# Reading the interface between a minibinder and CsbD

The starting design was a helical minibinder of 75 residues, and the modelling could not say with confidence how it sat on its target, the general stress protein CsbD from Mammaliicoccus. Every structure and every effect on binding described here came from computation, and none was measured.

The target sequence, possibly a single domain of the protein: MPKKNYENMWHELKSNVERNIISVYPEVKDHVTDYRAGQYNILEELGVQIDELEGNCDIQNIIDDMNRSGK

The starting binder: MNLENMSMKQLVEAILYDFEKRGLSDATLRSLRKDLEEVAKDHPNEPPTLSEIATIMKIFKKHLKKLKAEKAAAQ

A model of the two together, with the target as the first chain:
Amino acid sequence: MPKKNYENMWHELKSNVERNIISVYPEVKDHVTDYRAGQYNILEELGVQIDELEGNCDIQNIIDDMNRSGK
Amino acid sequence: MNLENMSMKQLVEAILYDFEKRGLSDATLRSLRKDLEEVAKDHPNEPPTLSEIATIMKIFKKHLKKLKAEKAAAQ
């Protein structure tokens, strides 16, 4: 496959992680199930690693925004 | 949870691409590929399971430490 397709796959991976964090966060806040809490913990930890690799705070900023009203 | 738009094989290649782009050495990239392909070997064309993602995160963290060490040595 061309290298261009792999770059798109990385962006798609990051976007998928972001969307899943946003989707699961409300269920964790409401303490719906242990499964959702575990799912969120894995997603959050993966987001930390992606931010560290990229040298930015993109995913942490999304998490921070969800944790704080009016941030 | 799964990354619904990605197979395990695609996930492996996405991770390898970004580490290569950020300067991980060829020797360490081969080690990373081996580790990731071991996770993906049974179901390469299926989306990752939660357990597979947890294992991939451990591999990711291991090689991120190597990348940081290689960058420090190269600078």

Each trial introduced mutations into the running best, which at first was the starting design.

## Trial 1: K61→L

Predicted binding by the K61→L variant trailed that of the running best. The mutation traded a positive charge on binder helix 3 for a hydrophobic side chain, but neither version had a reliable pose, so no contact could explain the loss.

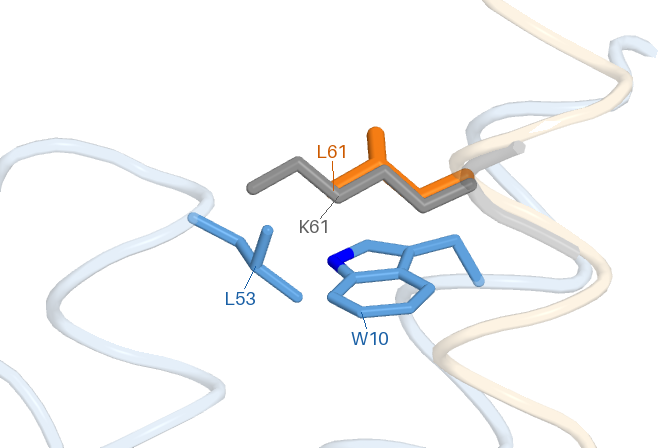
K61→L, with the old binder laid onto the new pose, the old side chain in gray, the new one in orange and target W10 and L53 in blue. Dashes in these pictures mark polar contacts in a single prediction; only those that persist from model to model count as bonds in the text.

## Trial 2: L3→H + F60→M

With L3→H + F60→M applied, contact with the target was predicted to weaken. The binder's N-terminal loop became more polar and helix 3 lost an aromatic ring. The placement remained uncertain, and the two effects could not be separated.

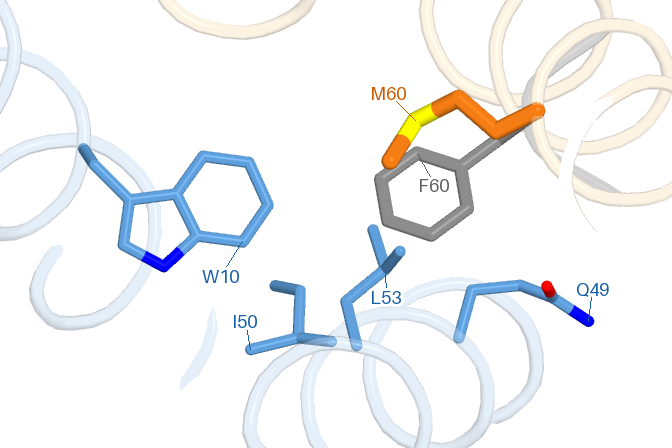
F60→M beside target W10, Q49, I50 and L53.

## Trial 3: E13→F + L50→R

The E13→F + L50→R mutant was expected to bind less avidly than the running best. An acid on helix 1 became aromatic, and a leucine on helix 3 became positively charged. No dependable complex emerged to show which mattered.

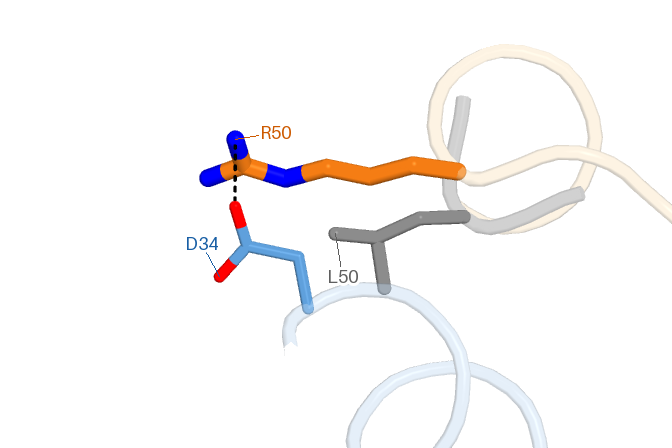
L50→R near target D34, with the old binder superposed on the new pose.

## Trial 4: E13→F + F19→L

Computed binding by the E13→F + F19→L variant fell short of the running best. Helix 1 gained a ring at one position and lost one at another, and the pose stayed unresolved. Both pairs containing E13→F had lost ground, though neither isolated its effect.

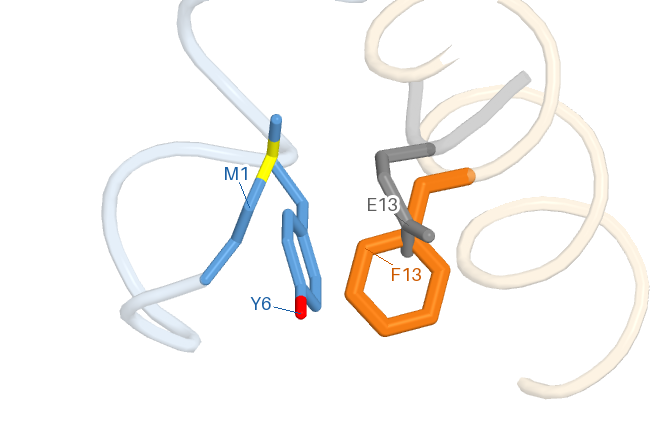
E13→F with target M1 and Y6.

## Trial 5: R22→Q + F60→M

After R22→Q + F60→M, predicted binding was about unchanged. This variant did, however, have an interpretable pose. Binder Q22, on helix 1, lay against target L53 and hydrogen-bonded to its backbone, while binder M60, on helix 3, met target Q49. A clearer pose was not in itself an improvement, and the pair was not kept.

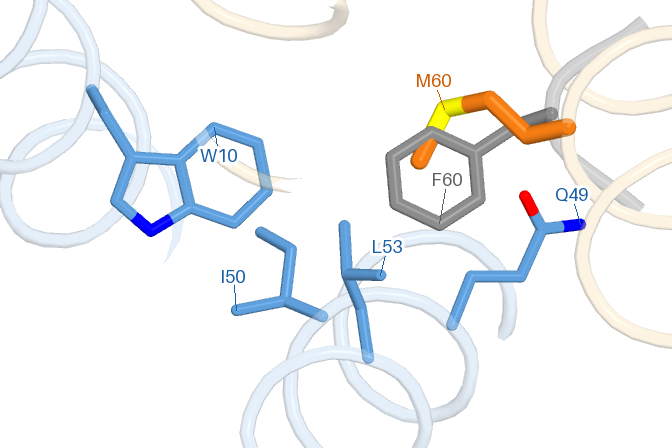
F60→M among target W10, Q49, I50 and L53.

## Trial 6: F60→Y

The F60→Y mutant was predicted to hold the target less tightly than the running best. The only addition was a hydroxyl on this helix 3 ring. Burying such a group without a hydrogen-bond partner is costly, but with no trustworthy pose, that explanation remained a guess.

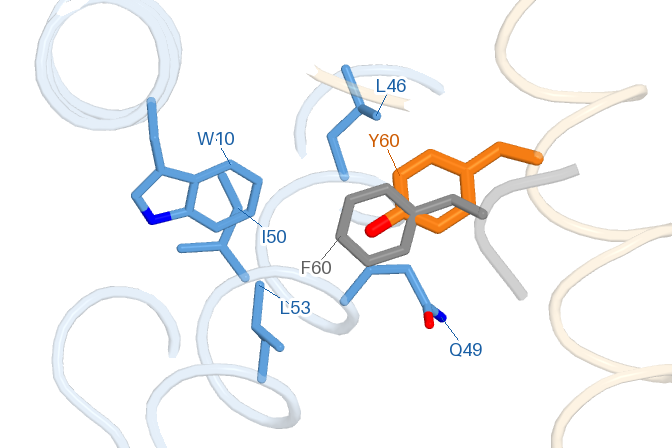
F60→Y with target W10, L46, Q49, I50 and L53.

## Trial 7: F60→D

Modelled binding by the F60→D variant lagged behind the running best. A small acid replaced the large nonpolar ring, and again the binder could not be placed. Together with the tyrosine result, this suggested that position 60 preferred a nonpolar side chain.

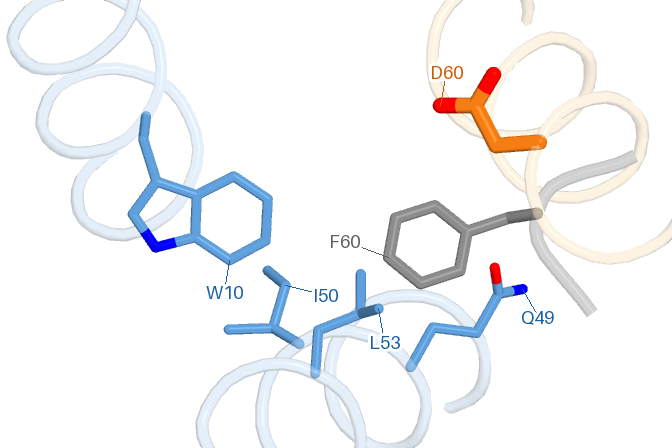
F60→D alongside target W10, Q49, I50 and L53.

## Trial 8: M1→Y + F60→V

When M1→Y + F60→V was applied, the computed association weakened. The binder's N-terminus gained a ring, while helix 3 received a smaller, β-branched residue less suited to helices. Either could have been responsible, and there were no reliable contacts to consult.

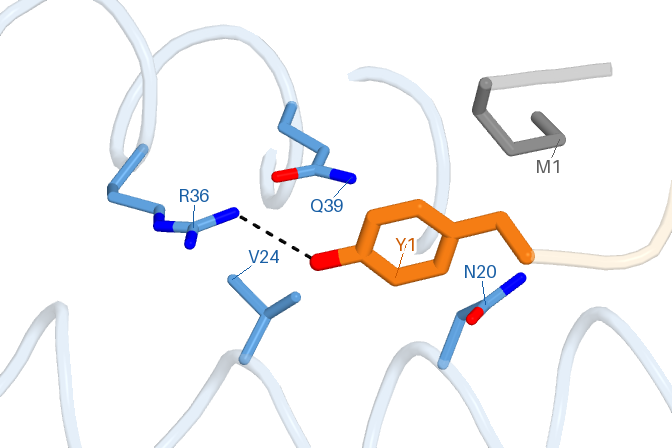
M1→Y near target N20, V24, R36 and Q39, with the old binder overlaid on the new pose.

## Trial 9: A14→S + L64→D

The A14→S + L64→D mutant was expected to bind more weakly than the running best. Helices 1 and 3 each exchanged a nonpolar, helix-favoring residue for a polar one. Packing or helix stability may have suffered, but the docking was too uncertain to tell.

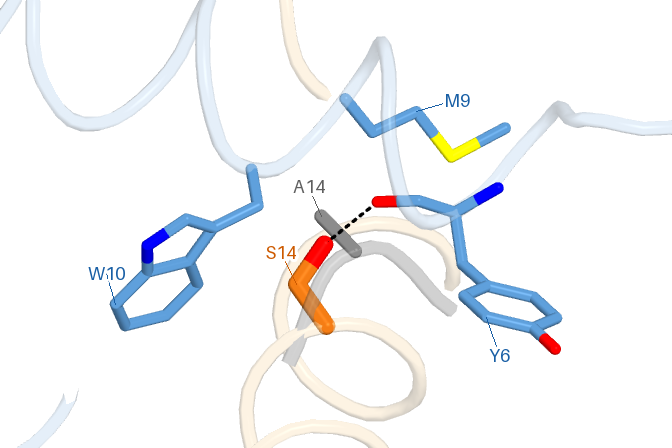
A14→S with target Y6, M9 and W10.

## Trial 10: A14→E + K61→T

Predicted binding by the A14→E + K61→T variant came in below the running best. An acid added to helix 1 and a lysine removed from helix 3 made the binder more negative. The pose was still undefined, leaving the loss unexplained and the starting design in place.

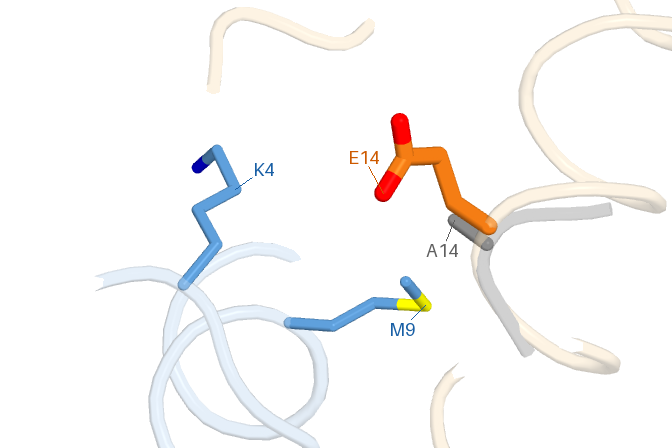
A14→E near target K4 and M9, with the old binder laid onto the new pose.

## Trial 11: D18→M

With D18→M, the hold on the target was predicted to strengthen greatly. The previously unplaced binder now had a defined pose, with M18 on helix 1 nestled against target W10, L53 and E54. Aspartate there would probably have had to shed water beside two hydrophobic residues while approaching another acid. Methionine, neutral and flexible, could fit that surface without either penalty. This variant became the running best.

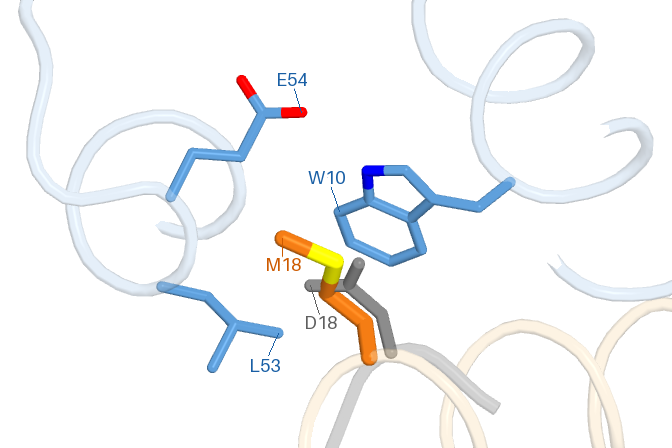
D18→M beside target W10, L53 and E54.

## Trial 12: L64→Q

The L64→Q mutant was expected to bind about as well as the running best. On helix 3, leucine had rested against target Q49, E52 and L53. Glutamine kept the latter two contacts and hydrogen-bonded to the backbone of target Q49.

Elsewhere, binder M6, L50 and A54 picked up target E12, Y35 and I42, respectively. Binder K21 lost its salt bridge to target E7, and binder M57 its backbone hydrogen bond to target Q49. The changes apparently balanced, and L64 stayed.

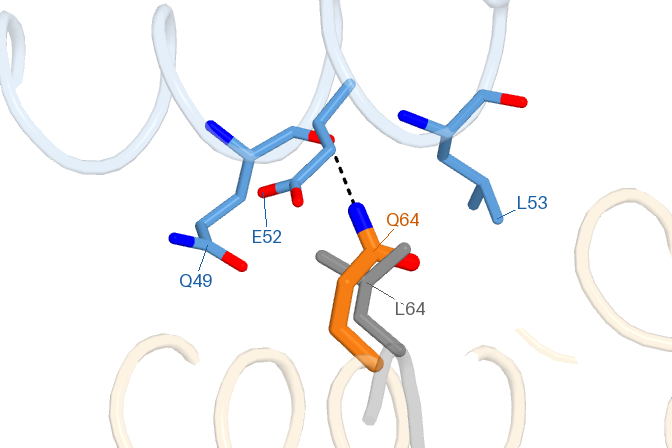
L64→Q with target Q49, E52 and L53.

## Trial 13: E4→L

Predicted binding by the E4→L variant surpassed that of the running best. The glutamate, in the N-terminal loop, had made no lasting contact, whereas leucine settled against target L13, plausibly extending the buried hydrophobic surface.

Neighboring binder L3 left target L13 and N16 for Q39 and I42 and gained a backbone hydrogen bond to target N20. The salt bridge from binder K21 to target E7 was lost, evidently an affordable price. E4→L was carried forward with D18→M.

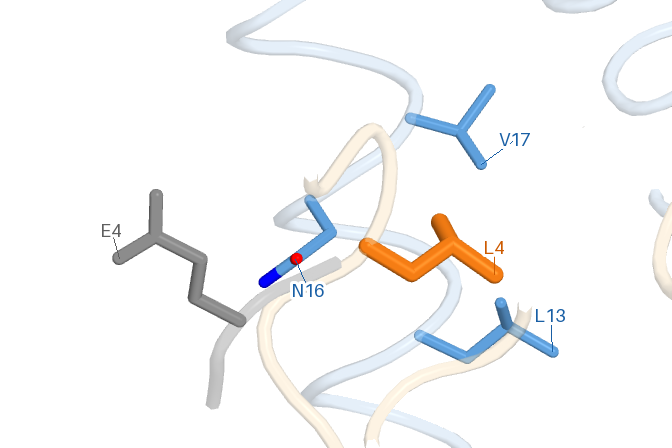
E4→L near target L13, N16 and V17, with the old binder superposed on the new pose.

## Trial 14: M6→Y + I53→F

Applying M6→Y + I53→F weakened the modelled binding. In the binder's loop, M6 had spanned target M9 and L13. Tyrosine kept the first contact and added a hydrogen bond to that residue's backbone, but gave up the second. On helix 3, I53 had grazed target I42 and L46, while phenylalanine only brushed L46.

Binder L3 also withdrew from target N20, Q39 and I42 and returned to N16, as binder M1 met target L43. The bulkier rings may have disturbed the loop's seating, though neither was tested alone. Both were dropped.

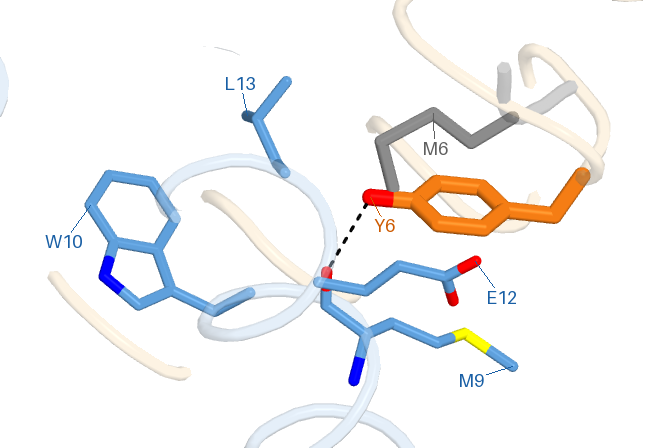
M6→Y with target M9, W10, E12 and L13.

## Trial 15: K61→H

The K61→H mutant was predicted to bind much as the running best did. Lysine and histidine alike only skimmed target Q49 from helix 3, so there was probably little to gain or lose in this exchange of polar residues. K61 was retained.

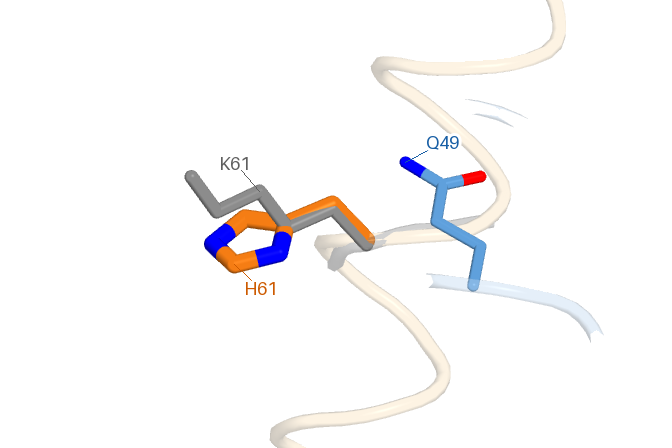
K61→H beside target Q49.

## Trial 16: E20→V

Computed binding by the E20→V variant trailed the running best. Neither residue at this helix 1 position steadily touched the target, and binder I53 even gained a contact with target I42, so the interface did not explain the loss. Valine's poorer helix propensity was one possible cause.

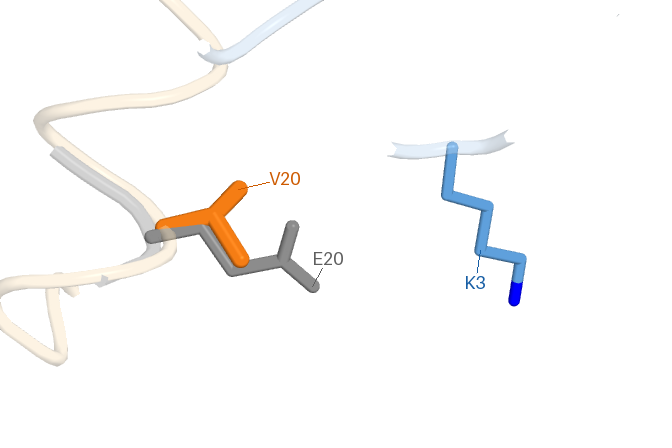
E20→V with target K3.

## Trial 17: E13→R + L64→E

With E13→R + L64→E, the association was expected to loosen. On helix 1, arginine preserved the contact with target Y6 and added target M9. On helix 3, glutamate surrendered leucine's packing against target Q49, E52 and L53. It hydrogen-bonded to the backbone of target L53 but brought its negative charge close to target E52.

Binder K61 gained a salt bridge to target E45 and packing against target Q49, while binder M57 lost its backbone hydrogen bond to that glutamine. Since neutral glutamine had been tolerated at binder position 64, repulsion was a reasonable suspect, although E13→R could not be excluded. The pair was set aside.

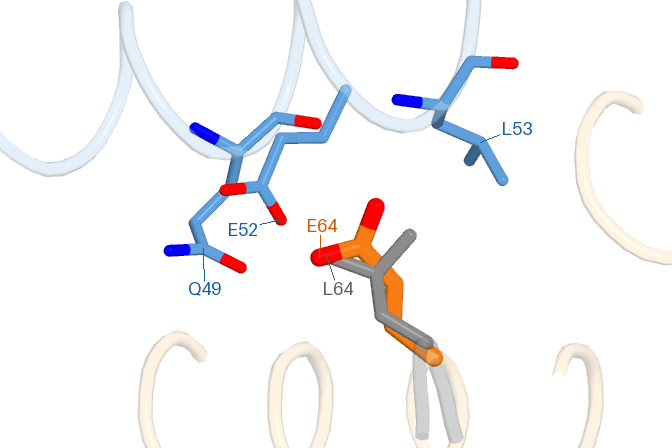
L64→E alongside target Q49, E52 and L53.

## Trial 18: M1→S + M57→I

The M1→S + M57→I mutant was predicted to bind more avidly than the running best. At the N-terminus, serine brushed target Y35 and Q39 as lightly as methionine had. On helix 3, M57 had contacted target E45, L46 and Q49. Isoleucine covered target I42, E45 and L46 instead, without the backbone hydrogen bond to Q49.

Binder L50 now engaged target Y35 and Q39, and binder I53 closed onto target I42 as binder L3 left it. This suggested a snugger seat for helix 3, but neither mutation could be credited alone. Both were kept.

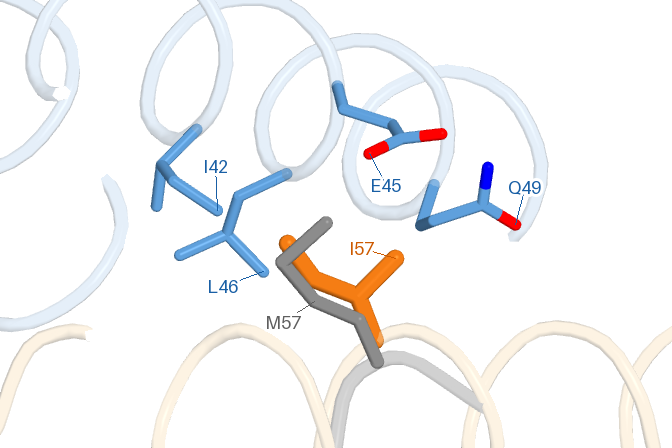
M57→I with target I42, E45, L46 and Q49.

## The best design

The overall best carried M1→S + E4→L + D18→M + M57→I. It had a confidently modelled interface and was predicted to bind far better than the start.

Its sequence: SNLLNMSMKQLVEAILYMFEKRGLSDATLRSLRKDLEEVAKDHPNEPPTLSEIATIIKIFKKHLKKLKAEKAAAQ

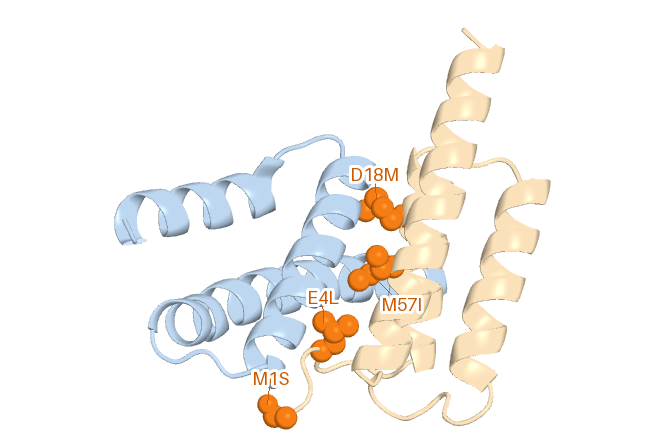
The whole final complex, with the target in pale blue, the binder in pale orange and the side chains that differ from the start as orange spheres.

## What this target wants from a binder

The predictions favored nonpolar coverage of the target's helices by three parts of the binder. On helix 1, the clearest preference was for methionine over aspartate at position 18, against target W10 and L53. Around it, the binder's small A14 met target M9 and W10, its aromatic Y17 lay on target Y6 and E7, and its F19 and R22 met target L53.

In the N-terminal loop, the predictions favored leucine at position 4, which joined binder M6 and L11 around target L13. Binder L3 reached target Q39 and L43, and the loop made backbone hydrogen bonds to target N16 and N20.

On helix 3, aliphatic L50, I53 and I57 converged on target I42, while binder F60 and L64 covered target Q49 and L53, with F60 also reaching target W10. Binder K61 and K68 formed salt bridges with target E45 and E52, though the value of those bridges was not isolated. Glutamine at 64 and histidine at 61 were tolerated without benefit.

The predictions argued against acids at binder positions 4, 18 and 60, and probably at 64, beside target E52. Tyrosine at 60, leucine at 61 and valine at 20 were also disfavored. Added hydrophobicity was thus no general remedy, and it was favored where the new side chain met a nonpolar patch of the target.